The starting design was an antibody Fv directed at a carrier domain of the polyketide synthase PksJ from Bacillus subtilis.

Target sequence: SSLEASLSNMVSAILKVNSEDIDVNTELSEYGFDSVTFTVFTNKINEEFQLELTPTIFFEYGSLHSLAEYLTVEH

Starting design: VH: EVQLVQSGAEVKKPGASVKVSCKASGYTFRAHMIHWVRQAPGQGLEWIGGILPLDGKTYYRRKFQGRVTMTADTSTSTVYMELSSLRSEDTAVYYCARRPDIRERPGIPFAYWGQGTLVTVSS VL: DVQVTQSPSSLSASVGDRVTITCRSSQSLLFGMDLNLLSWYLHKPGKAPQLLIYDASNRESGVPDRFSGSGSGTDFTLTISSLQPEDFATYYCLQYRTYPLTFGQGTKVEIK

All structures and outcomes described here were predicted by a model, and none was tested experimentally. Binder residues are marked HC (heavy chain) or LC (light chain), and numbering is sequential along each chain.

The HC covered the region around target E60 and Y61. HC M33 and HC R99 lay against target E60, the arginine forming a salt bridge, while HC L52 rested on target Y61 and the HC A31 backbone hydrogen-bonded to it. HC R30 paired with target E69, and HC P106 met target L53, T54 and T56. LC F31, LC L37 and LC Y99 gathered around target F59, and the LC G32 backbone hydrogen-bonded to target S35.

## Design 1: HC L52I

With HC L52I in CDR-H2, the modelled interface deteriorated. The leucine had rested on target Y61, but the isoleucine could not be placed reliably. Moving the branch closer to the backbone may have spoiled the fit against the ring, though there were no dependable contacts to confirm this. The starting design remained the parent.

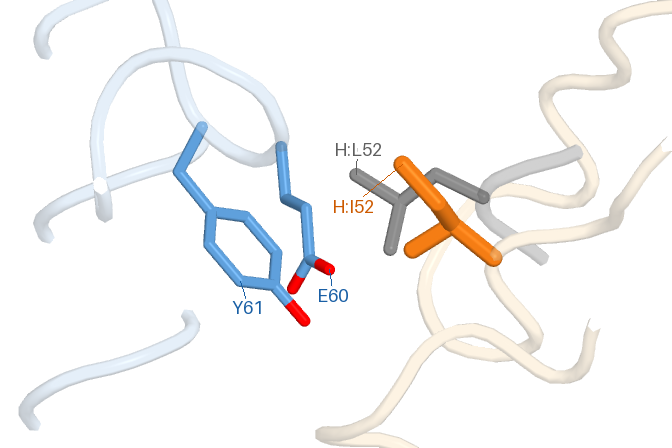
HC L52I near target E60 and Y61, with the old side chain in gray, the new one in orange and target residues in blue. These views use one predicted model apiece and draw its polar contacts as dashes; the discussion ignores those that don't recur across predictions.

## Design 2: HC A31V + R103L + P106S

Combining HC A31V + R103L + P106S improved the modelled interface. In CDR-H1, HC V31 kept the backbone hydrogen bond to target Y61 and added packing against target Y70 and V73. In CDR-H3, HC L103 reached target L53 and H75, where arginine had made no lasting contact. HC S106 gave up the proline's packing on target L53 and its backbone bonds to target T54 and T56. Elsewhere, HC M33 gained a backbone hydrogen bond to target E60.

The added nonpolar contact plausibly outweighed the losses, although no single mutation could be credited. This design became the parent.

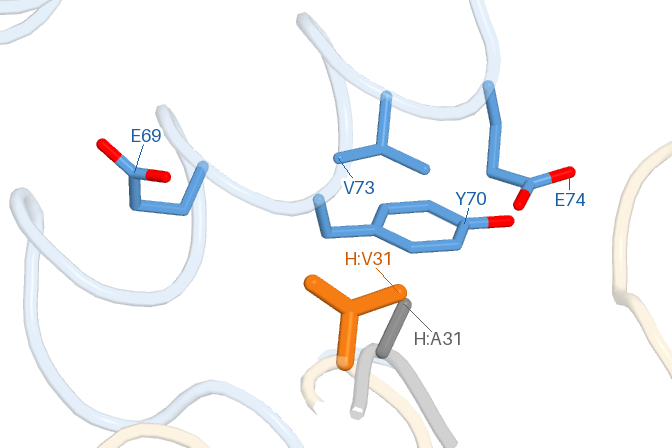
HC A31V beside target E69, Y70, V73 and E74.

## Design 3: HC I102Y + HC E104Y + LC F31M

The modelled interface deteriorated with HC I102Y + HC E104Y + LC F31M. In CDR-H3, HC Y102 left target L53 but spread across target T56, I57, E60, Y61 and Y70, and HC Y104 made a new contact with target E52. In CDR-L1, however, LC F31 had spanned target S35, F38, P55 and F59, and methionine retained only target P55. The LC G32 bond to target S35 also disappeared. Losing this aromatic anchor may have cost more than the tyrosines added, but their effects were not separated. None of the mutations was kept.

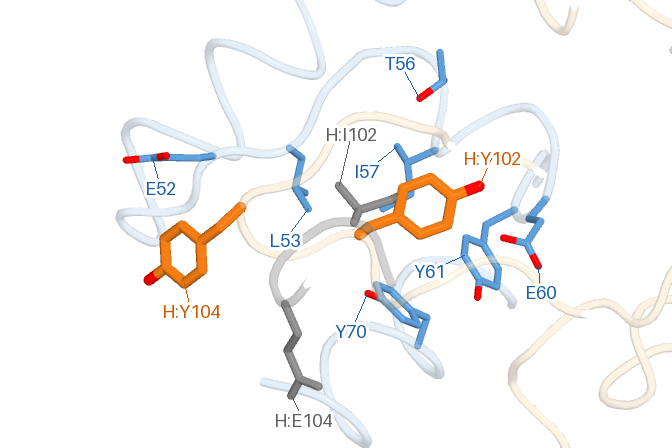
HC I102Y + E104Y with target E52, L53, T56, I57, E60, Y61 and Y70.

## Design 4: HC V31L

HC V31L lengthened the CDR-H1 side chain, and the modelled interface deteriorated. Leucine kept the valine's contacts and added target E69, but HC L52 came away from target Y61 and LC Y99 lost its hydrogen bond to the target F59 backbone. HC D55 also approached the like-charged target E27. The extra bulk probably shifted the binder at the expense of other contacts, and valine stayed.

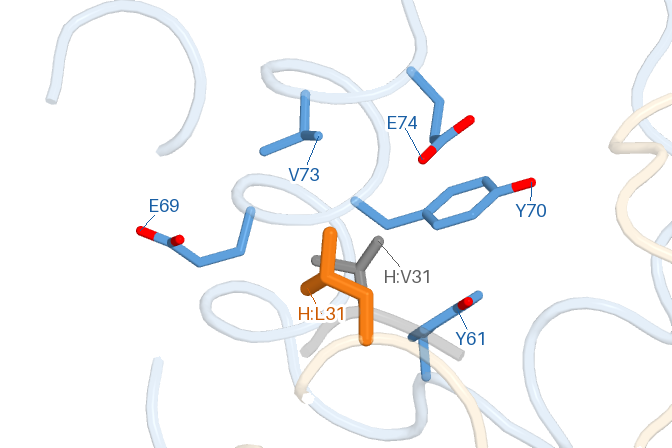
HC V31L among target Y61, E69, Y70, V73 and E74.

## Design 5: HC I102P

The single CDR-H3 mutation HC I102P improved the modelled interface. Isoleucine had touched target L53 and I57, whereas proline sat against target I57 and Y70. Its neighbor HC L103 left target H75 and gained both packing and a backbone hydrogen bond with target Y70, and HC H32 met the same tyrosine. Proline restricts the backbone, so it may have held the loop in a shape suited to this hydrophobic patch. The mutation was carried into the new parent.

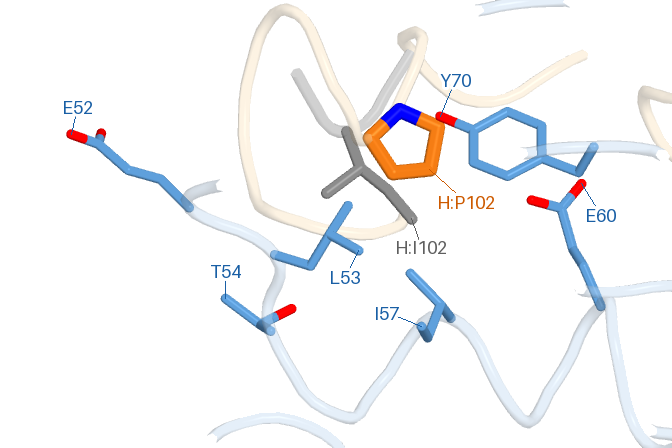
HC I102P with nearby target residues including L53, I57 and Y70.

## Design 6: LC M33L + D34G + T98N

LC M33L + D34G + T98N left the modelled interface essentially unchanged. None of the original residues, in CDR-L1 and CDR-L3, had consistently touched the target, and among the replacements only LC L33 did, at target T39. HC G107 gained a backbone bond to target T54, while HC H32 lost target Y70. These small exchanges appeared to cancel, and the parent was retained.

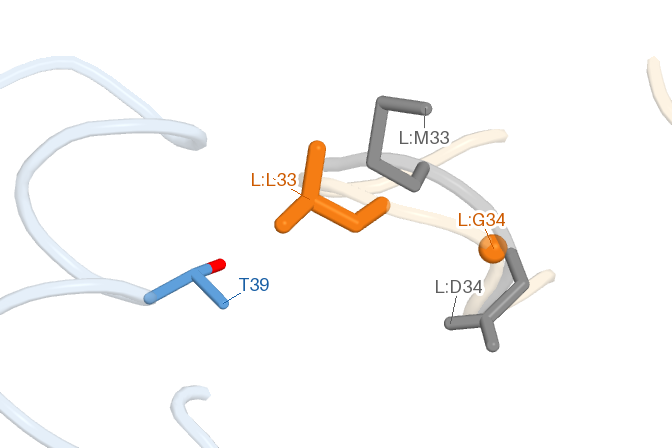
LC M33L + D34G near target T39.

## Design 7: LC M33L

On its own, LC M33L made no appreciable difference to the modelled interface. Neither methionine nor leucine held a lasting target contact, so the packing on target T39 seen in Design 6 did not follow from leucine alone. HC H32 again lost target Y70, apparently at little cost. The parent stayed the same.

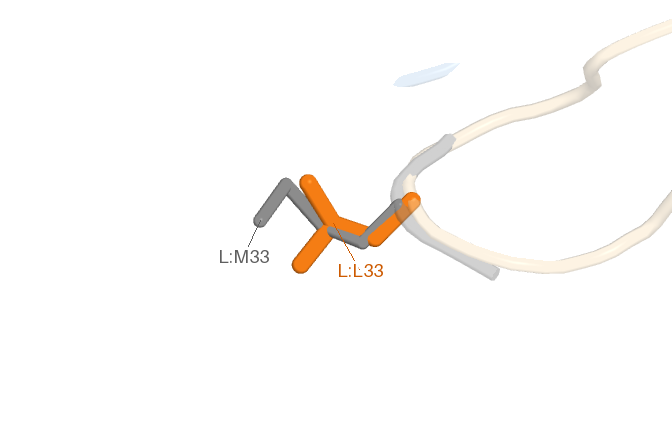
LC M33L, with no target residue close enough to be drawn.

## Design 8: HC Y59K + LC L35A + LC Y96F

The modelled interface held about level with HC Y59K + LC L35A + LC Y96F. Both tyrosines had only grazed the target. In their place, HC K59 in CDR-H2 formed a salt bridge with target E27, and LC F96 in CDR-L3 lay against target T56. Meanwhile, shortening LC L35 removed its contact with target P55, and LC G32 lost its bond to target S35. The gains may have been offset by this loosening of CDR-L1, and the mutations were not carried forward.

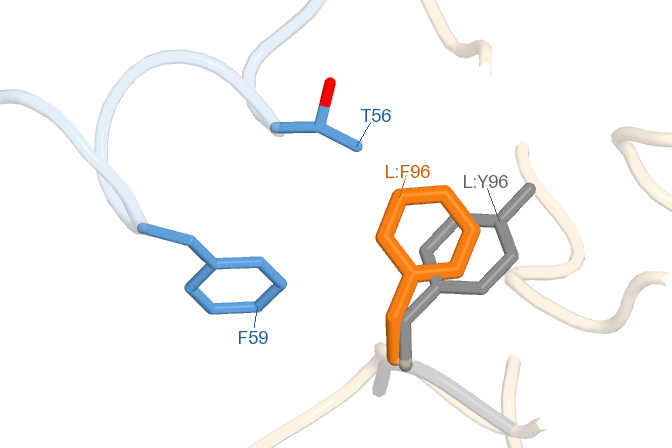
LC Y96F beside target T56 and F59.

## Design 9: HC M33Y

After HC M33Y in CDR-H1, the modelled interface deteriorated sharply. Methionine had supplied both packing and a backbone hydrogen bond to target E60, and no reliable arrangement emerged for tyrosine. A rigid ring may not have fitted a space that suited a slim, flexible, nonpolar chain. The parent kept its methionine.

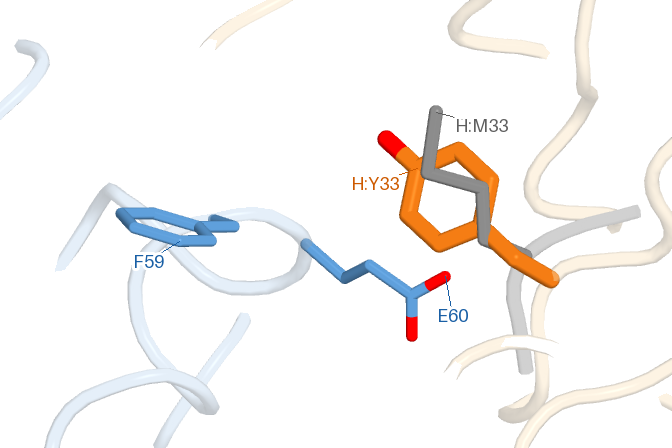
HC M33Y next to target F59 and E60.

## Design 10: HC P102L + LC M33L + LC T98N

HC P102L + LC M33L + LC T98N caused the modelled interface to deteriorate. HC L102 still touched target I57 but no longer reached target Y70, which also lost its hydrogen bonds with HC D101 and the HC L103 backbone. The LC mutations made no lasting contacts and had been tolerated in Design 6, so removing the proline was the likeliest cause. This supported the idea that loop shape mattered here more than hydrophobic bulk. The design was set aside.

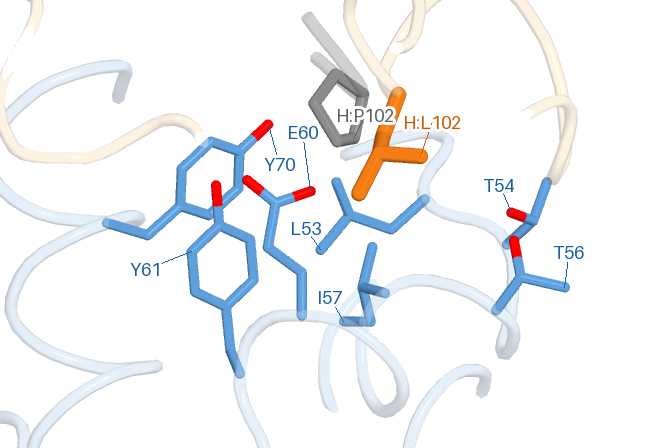
HC P102L with surrounding target residues including I57, Y61 and Y70.

## Design 11: LC G32N

When LC G32N added a side chain in CDR-L1, the modelled interface deteriorated. The glycine's backbone hydrogen bond to target S35 gave way to glancing contacts with target T39 and P55, and neighboring LC F31 lost target F38. Glycine probably allowed a close approach or a backbone turn that asparagine could not match, and it was retained.

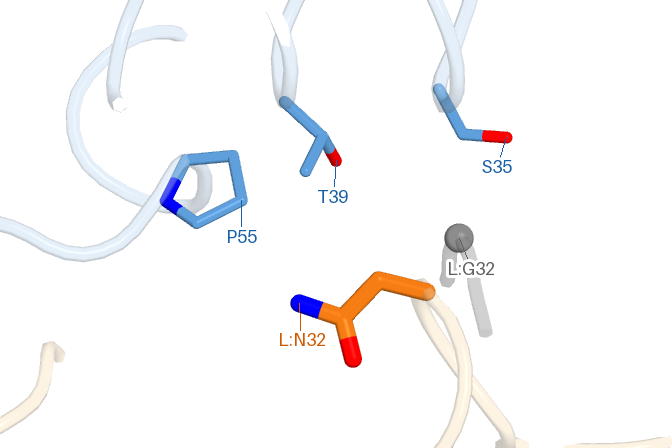
LC G32N near target S35, T39 and P55.

## Design 12: HC T28I + M33K + Y59W

A large deterioration of the modelled interface followed HC T28I + M33K + Y59W. HC I28 touched target V73 as threonine had, and HC W59 only brushed target E27. HC K33 stayed against target E60 but formed no salt bridge, and exchanged the methionine's hydrogen bond there for one to the target F59 backbone. HC L52 lost target Y61, and LC G32 lost target S35. An unpaired charge at HC position 33 was a plausible cause, given that tyrosine had also fared badly there, but lysine was not tested alone. The parent was kept.

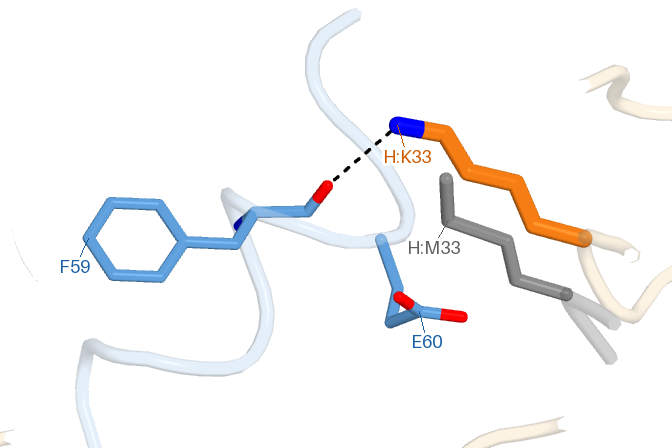
HC M33K beside target F59 and E60.

## Design 13: HC L52W

With HC L52W, the modelled interface deteriorated severely. Tryptophan preserved the contact with target Y61 and extended to target S66, which HC L54 ceased to touch. The salt bridge from HC R30 to target E69 broke, as did the HC M33 backbone bond to target E60. Together with the isoleucine result, this suggested that the CDR-H2 site needed both the size and the shape of leucine, which stayed in the parent.

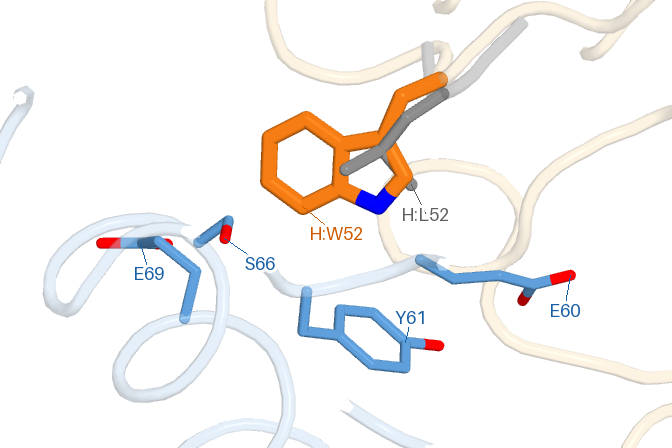
HC L52W among target E60, Y61, S66 and E69.

## Design 14: HC A111I + LC M33L + LC T98N

HC A111I + LC M33L + LC T98N improved the modelled interface slightly. None of these positions consistently touched the target before or after, and HC M33 lost its backbone bond to target E60, so the contacts did not explain the gain. An indirect effect of HC I111 at the base of CDR-H3 was possible but was not isolated. All three mutations passed into the new parent.

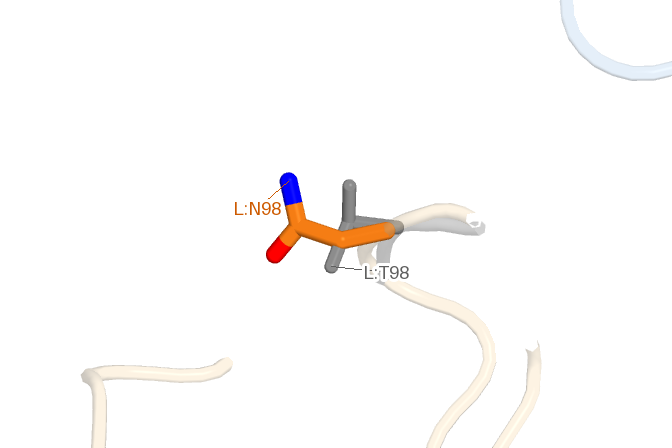
LC T98N, with no target residue near enough to appear.

## Design 15: LC Y99V

The modelled interface deteriorated when LC Y99V removed a ring from CDR-L3. Tyrosine had lain against target F59 and hydrogen-bonded to its backbone, and valine, shorter and lacking a hydroxyl, did neither. New contacts elsewhere, including a salt bridge from HC K57 to target E27, apparently did not compensate. The mutation was dropped.

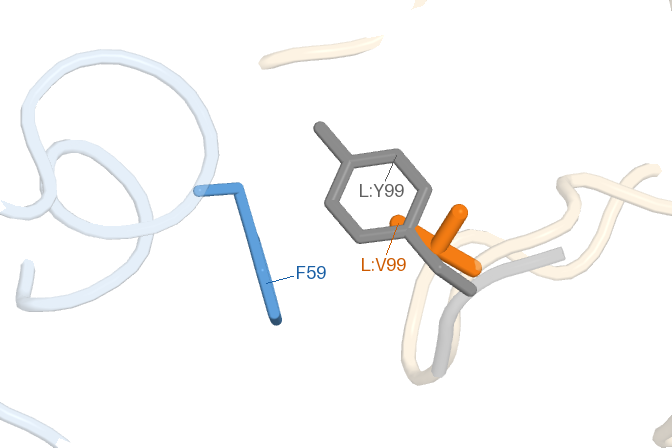
LC Y99V next to target F59.

## The final design and what the target favored

Design 14 was the best overall, with a confidently predicted interface that had improved greatly over the start. It carried HC A31V + I102P + R103L + P106S + A111I and LC M33L + T98N.

Final design: VH: EVQLVQSGAEVKKPGASVKVSCKASGYTFRVHMIHWVRQAPGQGLEWIGGILPLDGKTYYRRKFQGRVTMTADTSTSTVYMELSSLRSEDTAVYYCARRPDPLERSGIPFIYWGQGTLVTVSS VL: DVQVTQSPSSLSASVGDRVTITCRSSQSLLFGLDLNLLSWYLHKPGKAPQLLIYDASNRESGVPDRFSGSGSGTDFTLTISSLQPEDFATYYCLQYRNYPLTFGQGTKVEIK

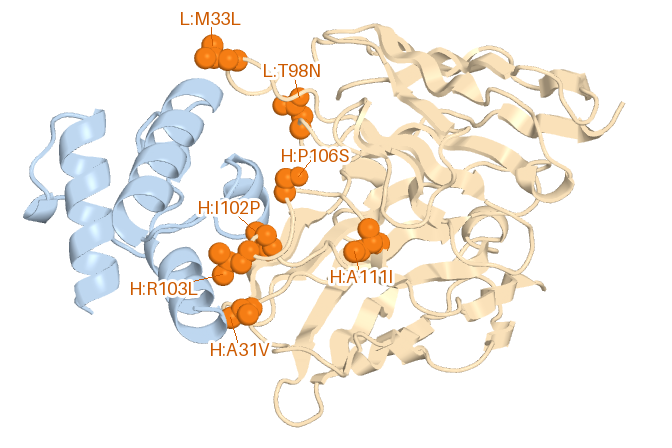
The whole final complex, with the target in pale blue, the binder in pale orange and side chains that differ from the start as orange spheres.

The predictions favored closely fitted nonpolar side chains around target Y70: valine at HC 31 against target Y70 and V73, proline at HC 102 against target I57 and Y70, and leucine at HC 103, which also reached target L51 and L53. Proline had the most direct support, since the other two arrived together. At target E60 and Y61, the preference was for flexible, uncharged HC M33 and for HC L52. Around target F59 and S35, it was for aromatic LC Y99, glycine at LC 32 and probably aromatic LC F31.

The predictions argued against enlarging the side chains at HC 31 or HC 52, changing the branching at HC 52, placing a ring or possibly a charge at HC 33, and removing the proline, glycine or aromatic anchors. Added contacts, even salt bridges to target E27, brought no net predicted benefit when those anchoring interactions were lost in exchange.